The target is Excinuclease ABC subunit C from Actinomycetes, possibly a single domain of it.

Target sequence: MAFVYILECSDGSLYTGSTDRDVEHRVWQHNHDDAWAANHTRRHRPVNLVWCASVPDAGRAFALEKQIQGWSRAKKLALIDGRLEDLPALSRSRSGQTP

Starting nanobody, numbered sequentially along the chain: QVQLVESGGGSVQAGGSLRLSCAASGYLSSIAYVAWFRQAPGKGDERVAVIMIQVGLTNYADSVKGRFTISQDNAKNTVYLQMNSLKPEDTALYYCASEDLGATSDGDLNWGQGTQVTVSS

Structure prediction before any mutation:
Amino acid sequence: MAFVYILECSDGSLYTGSTDRDVEHRVWQHNHDDAWAANHTRRHRPVNLVWCASVPDAGRAFALEKQIQGWSRAKKLALIDGRLEDLPALSRSRSGQTP
Amino acid sequence: QVQLVESGGGSVQAGGSLRLSCAASGYLSSIAYVAWFRQAPGKGDERVAVIMIQVGLTNYADSVKGRFTISQDNAKNTVYLQMNSLKPEDTALYYCASEDLGATSDGDLNWGQGTQVTVSS
């Protein structure tokens, strides 16, 4: 069992990660543990969990993390808001910009 | 590139049921999500349902909630759309689209060619 998650950072940016451990502990590390936090989250604390989901194994969690990392801000927000039906339209190469 | 082929369309009376299939040429484990769309004559595309393959999260258009169910069968590399309590306004070309797992945000979607559903009153 592994997890994929999205954090909202203090500057409004969205950070995507994955973990095979407890998600709440991972969020605590991002906020408080300089050795285990990512550079981006450490520089933009506090961070808040805004989405997470479980996947069967760490390999699939990492693959989904990489995919979501490549999504535009609009697609990430659609996922966070549960507007999954918007994802295909937001995937088309329109004038949309990704943060 | 994953290819998608829809099947299971046909003609039914109002109140009837159909199950559509969206068969992938590769493994569903390589797909981030599959979505069903429909296009009725003289209308634009309508989003119908979506499933995120790796996490099982689903969502539906309001017009089909409670009547349609999207599901996946990983052994058959197929996503299904179970359509119950069909209405004449459900008449449309139904097609599926997918995004490969790990694709960039600007990558192309995989699109099927569609299967016709006709619901007579």
């Amino acid at each position: 069992m592994a997890f994929v998650y999205i954090l909202e950072c203090s500057d409004g940016s969205l950070y995507t990660g994955s973990t095979d451990r407890d998600v709440e502990h991972r969020v605590w590390q991002h906020n408080h543990d300089d050795a285990w936090a990512a550079n981006h989250t450490r520089r933009h604390r506090p961070v808040n969990l805004v989405w997470c989901a479980s996947v069967p194994d760490a390999g699939r969690a990492f693959a989904l993390e990489k995919q979501i990392q490549g999504w535009s801000r609009a697609k990430k927000l659609a996922l966070i808001d549960g507007r999954l039906e918007d994802l295909p339209a937001l995937s088309r190469s329109r004038s949309g910009q990704t943060p | 590139q994953v290819q998608l082929v829809e099947s299971g369309g046909g003609s039914v009376q109002a109140g009837g049921s159909l199950r559509l299939s969206c068969a992938a040429s590769g493994y569903l484990s390589s797909i981030a999500y599959v979505a069903w769309f429909r296009q009725a004559p003289g209308k634009g595309d309508e989003r119908v349902a979506v499933i995120m393959i790796q996490v099982g999260l689903t969502n539906y258009a309001d017009s089909v909630k409670g009547r349609f169910t999207i599901s996946q069968d990983n052994a058959k590399n197929t996503v299904y759309l179970q359509m119950n309590s069909l209405k004449p306004e459900d008449t449309a070309l139904y097609y599926c689209a997918s995004e490969d797992l790990g694709a960039t945000s600007d990558g192309d979607l995989n699109w099927g060619q569609g299967t016709q559903v006709t619901v007579s009153s």

All structures and binding outcomes here are computational predictions, with nothing measured.

## Design 1

What happens with Y33→M, L57→M, E99→I and D106→E together? The binder's Y33 contacts target W71, L87, P88 and S91, while E99 hydrogen-bonds to Q67, W71 and S91 and pairs with K75. L57 and D106 only graze the target.

Predicted affinity is about the same, so the parent sequence stays. The binder shifts: I99 loses the polar contacts, but E106 takes over the salt bridge to target K75, M33 meets L87 and L90, and M57 meets W51, L79 and L84. Gains and losses may cancel.

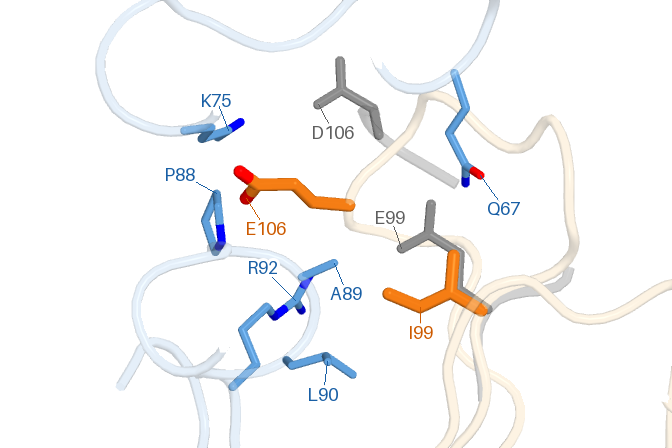
D106→E and E99→I near target Q67, K75, A89 and R92, with the old binder laid onto the new pose (old side chains gray, new orange, target blue). Here and below, any dashes link polar atoms that lie close in one sampled model; the text counts only contacts that most of the models share.

## Design 2

How do V55→M, E99→G, L101→I and G102→E fare? Besides E99's polar network, these involve binder V55 against target A53, L101 against A63, L64 and Q67, and G102's backbone hydrogen bond to Q67.

The design ranks worse and is dropped. No reliable pose emerges. Removing E99's side chain with nothing to replace it could contribute, but no substitution is isolated.

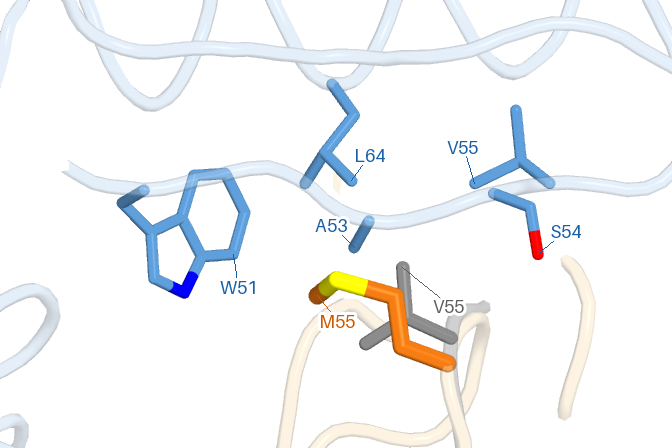
V55→M near target W51, A53, V55 and L64.

## Design 3

What does A32→P do in CDR1, where the alanine rests against target Q67?

The ranking hardly moves, and the parent sequence stays. Proline adds contact with target W71, but binder E99 loses its hydrogen bonds to Q67 and W71, perhaps offsetting the gain.

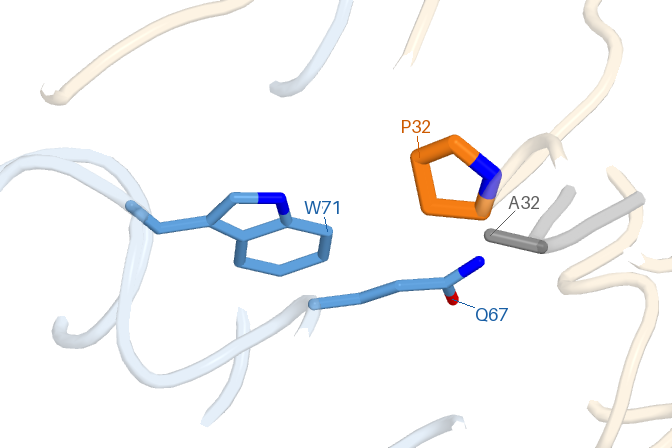
A32→P beside target Q67 and W71.

## Design 4

And T58→P in CDR2, where the threonine just brushes target L84?

This design is predicted to bind worse and is discarded. Its placement is uncertain. Proline restricts the backbone and removes an amide hydrogen, so it may distort a stretch whose neighbors, including binder N59, contact the target.

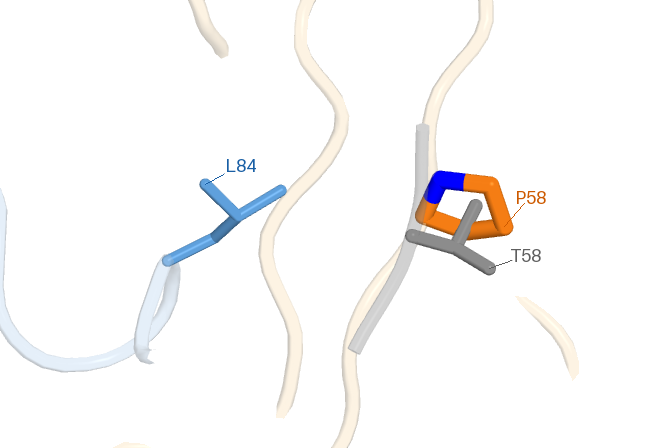
T58→P near target L84.

## Design 5

What follows from S105→G, at a CDR3 position with no lasting target contact?

Predicted affinity is higher, and this becomes the parent sequence. G105 forms a backbone-to-backbone hydrogen bond with target Q67, although binder A32 and Y33 loosen from Q67 and W71, respectively. Glycine probably lets the loop bend in a way that serine disfavors.

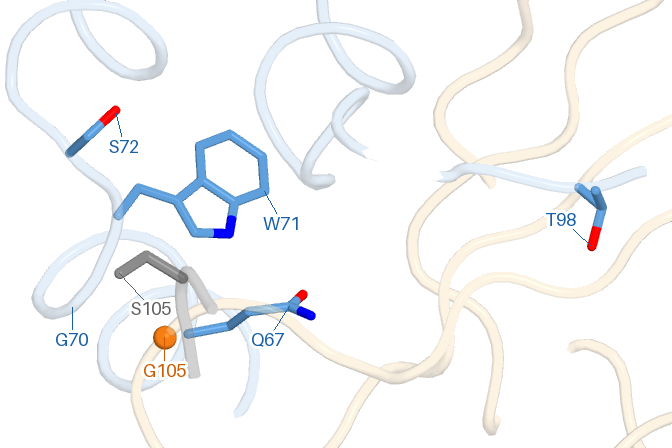
S105→G near target Q67, G70 and W71.

## Design 6

What about V55→R, A103→G, G105→R and L109→I? Binder V55 lies against target A53 and V55, A103 skims Q67, G105 bonds to Q67's backbone, and L109 touches S91.

The design ranks far worse and is set aside. It has no dependable pose. Arginine may suit neither the small nonpolar contact at 55 nor the bend at 105, though these effects cannot be separated.

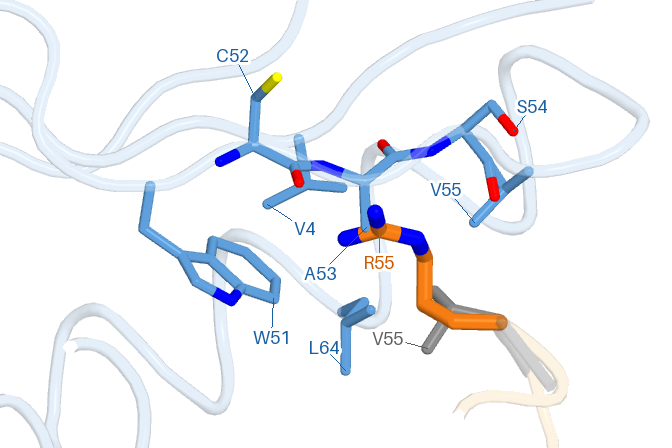
V55→R near target W51, A53, V55 and L64, with the variant laid onto the parent's pose.

## Design 7

How does the binder respond to M52→L and L101→V? M52 contacts target L79 and L84, and L101 spans A63, L64 and Q67.

Predicted affinity is lower, so neither is kept. Of those partners, L52 retains only L84 and V101 only Q67, and binder G105 loses its hydrogen bond. Both replacements have less reach, which likely leaves nonpolar surface uncovered.

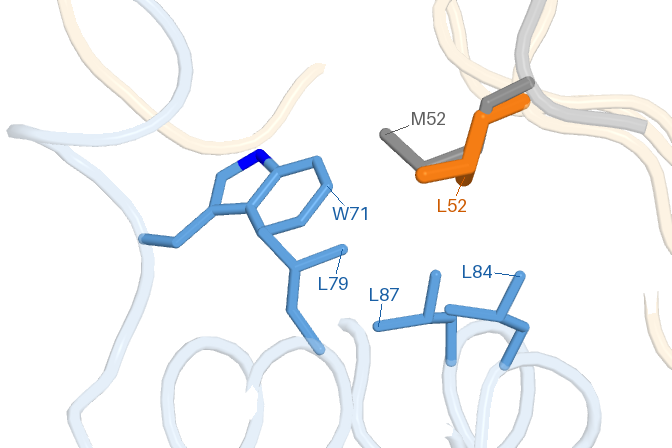
M52→L near target W71, L79, L84 and L87.

## Design 8

What comes of T104→E, where the threonine sits at the fringe of target K66 and Q67?

The design ranks about level, leaving the parent sequence in place. Glutamate remains just as peripheral and makes no salt bridge with K66. A nearby opposite charge seems to offer little unless the side chains meet.

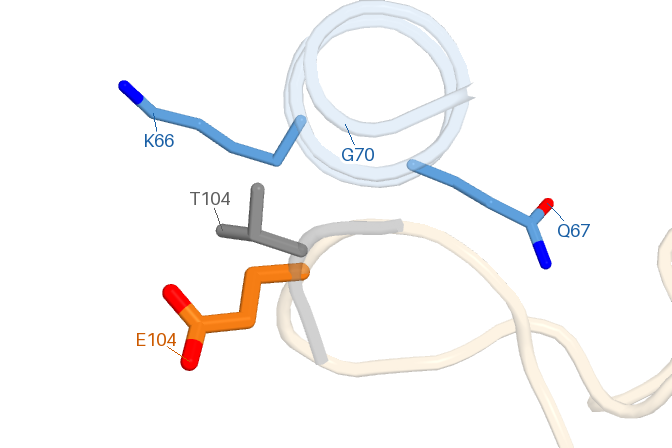
T104→E near target K66, Q67 and G70.

## Design 9

What is the effect of A32→I, Y33→F, N59→S and L101→F? A32 grazes target Q67, Y33 contacts L87 and P88, N59 touches L84 and hydrogen-bonds to G82 and E85, and L101 covers A63, L64 and Q67.

The combination is predicted to bind better and becomes the parent sequence. I32 reaches target L64, Q67 and W71, both phenylalanines keep their predecessors' partners, and S59 retains L84 and E85. Fuller nonpolar packing may outweigh the hydrogen bonds lost at binder 59 and 105, but the credit is shared.

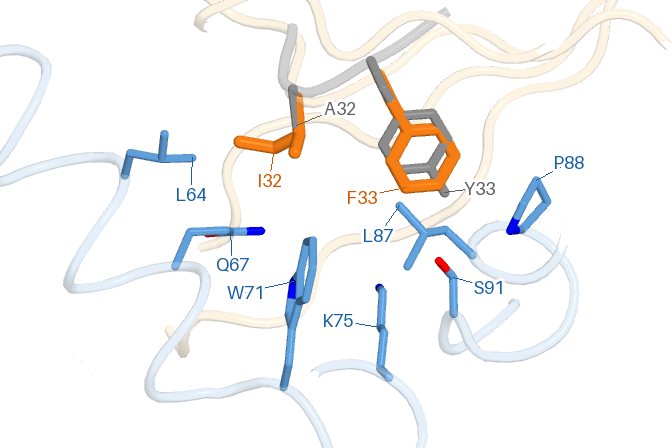
Y33→F and A32→I near target L64, Q67, W71, L87 and P88.

## Design 10

Where do V50→W and Q54→L lead? In CDR2, V50 sits against target L84 and E85, while Q54 lightly borders S54, V55, R60 and L64.

Predicted affinity is much lower, and both are dropped. W50 contacts target L84 and P88, and L54 meets R60, but binder M52 loses L84 and I32 loses W71. The large ring may push neighboring contacts apart.

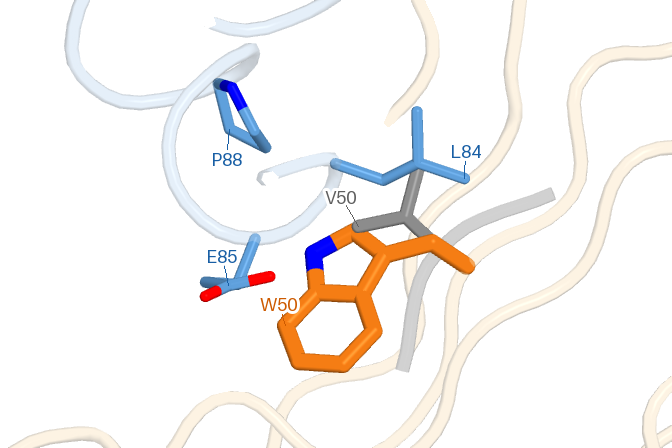
V50→W beside target L84, E85 and P88.

## Design 11

How about V50→F with G107→L? V50 again starts against target L84 and E85, and G107 in CDR3 only skims R92.

The pair ranks worse and is not kept. F50 touches target L84, L87 and P88, while L107 merely brushes S91. As with tryptophan, binder M52 loses L84 and I32 loses W71, suggesting that aromatic rings crowd position 50.

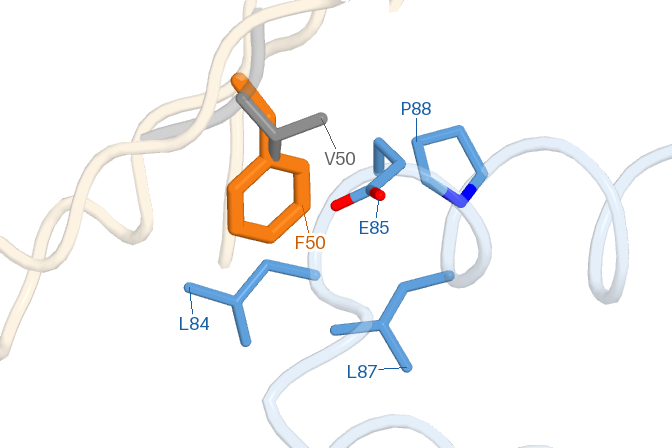
V50→F beside target L84, E85, L87 and P88.

## Design 12

What do L57→F, E99→D, G102→K and L109→V bring? L57 touches target W51, E99 bonds with Q67, W71, K75 and S91, G102's backbone bonds to Q67, and L109 contacts P88 and S91.

The design is predicted to bind far worse, so the parent sequence stays. The pose shifts, F57 moves to target G82 and L84, and the other replacements largely disengage. Aspartate keeps the charge but may be too short, and unlike in design 1, no substituted residue takes over target K75.

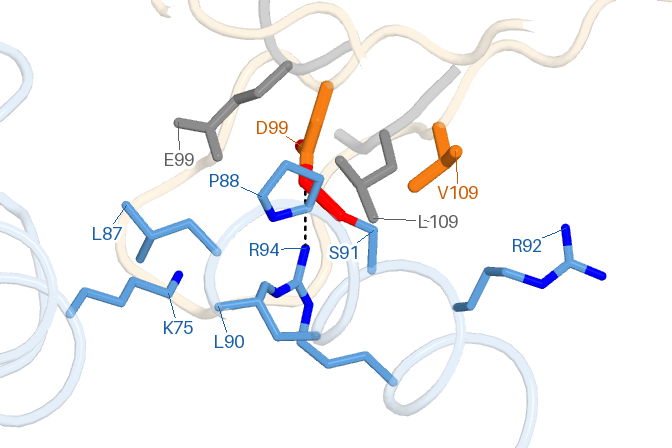
E99→D and L109→V near target K75, P88, L90 and S91.

## Design 13

What does G107→D do alone, given the glycine's faint contact with target R92?

Predicted affinity is essentially unchanged, and the substitution is left behind. D107 finds no consistent partner, so its charge apparently goes unused.

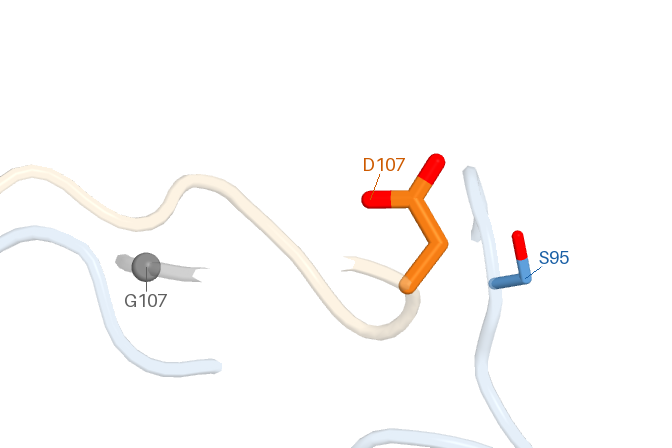
G107→D near target S95, with the old binder laid onto the new pose.

## Design 14

And F101→M, where the ring covers target A63, L64 and Q67?

It ranks much like the parent sequence, which stays. M101 keeps A63 and Q67 but loses L64, while binder M52 gains target L87. An aromatic ring seems optional here.

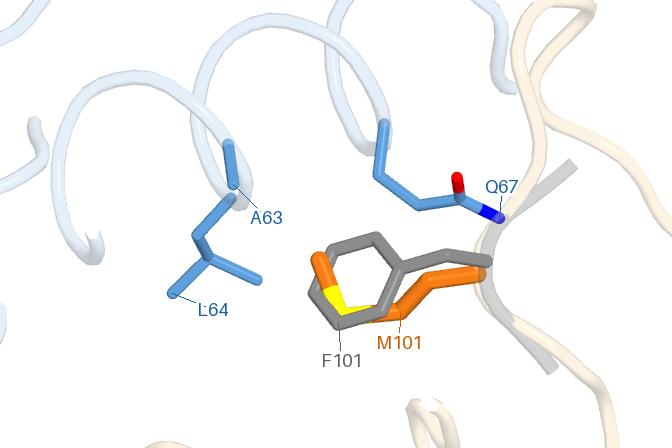
F101→M beside target A63, L64 and Q67.

## Design 15

What results from T104→P and G107→E? T104 now has no regular target contact, and G107 grazes R92.

The pair is predicted to bind far better and becomes the parent sequence. E107 forms a salt bridge with target K75, lies against W71, S91 and R92, and hydrogen-bonds to R92's backbone, though binder E99 and D100 lose their bonds to Q67. Glutamate plausibly reaches where aspartate could not. P104 makes no steady contact but may help by stiffening the loop.

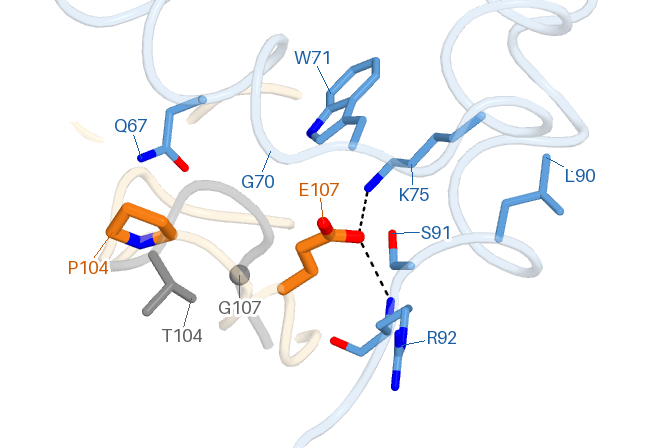
G107→E and T104→P near target Q67, W71, K75, S91 and R92.

## Design 16

What happens with I32→A, F101→L, A103→S and E107→G? I32 contacts target Q67, F101 covers A63, L64 and Q67, A103 has no steady partner, and E107 engages W71, K75, S91 and R92.

The design ranks worse and is dropped. A32 hardly reaches Q67, L101 keeps the same partners, and S103's backbone bonds to Q67. G107 retains only a backbone hydrogen bond with R92. Since P104 remains, this fits a role for E107's side chain without isolating it.

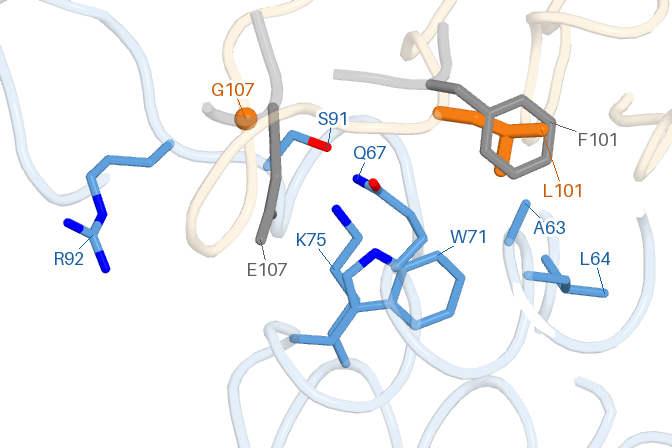
E107→G and F101→L near target L64, Q67, W71, K75 and R92.

## What the target favors

Design 15 is the best overall, with a confidently modelled interface and far higher predicted affinity than the start. It carries A32→I, Y33→F, N59→S, L101→F, T104→P, S105→G and G107→E.

Final sequence: QVQLVESGGGSVQAGGSLRLSCAASGYLSSIIFVAWFRQAPGKGDERVAVIMIQVGLTSYADSVKGRFTISQDNAKNTVYLQMNSLKPEDTALYYCASEDFGAPGDEDLNWGQGTQVTVSS

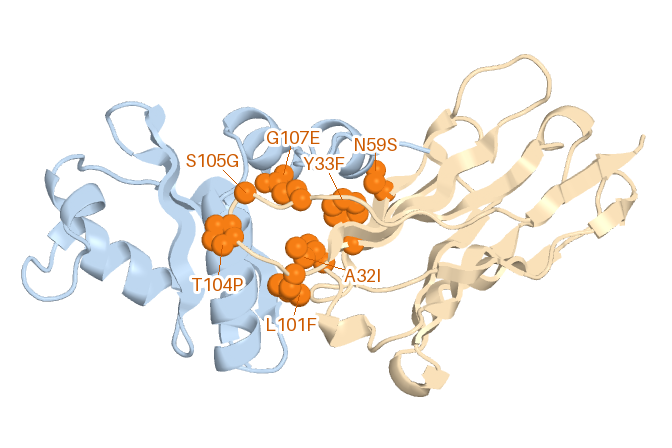
The final complex, with the target pale blue, the binder pale orange and side chains that differ from the start as orange spheres.

The predictions favor long acidic side chains near target K75, supplied by binder E99 and E107, which also engage W71 and S91. Binder R47 pairs with target D86, S59 bonds to E85, and D106 pairs with R94. Glycine is favored at binder 105, apparently for loop shape.

Nonpolar side chains carry much of the rest. Binder F33, F37 and L109 gather around target P88, while compact V50 and long, flexible M52 cover L84. Binder I32 meets Q67, and F101 covers A63, L64 and Q67, with methionine serving about equally well.

The predictions argue against proline at binder 58 and, less directly because substitutions came together, against aromatic rings at 50, larger residues at 55, shorter reach at 52, valine at 101, and leaving target K75 without an acidic partner.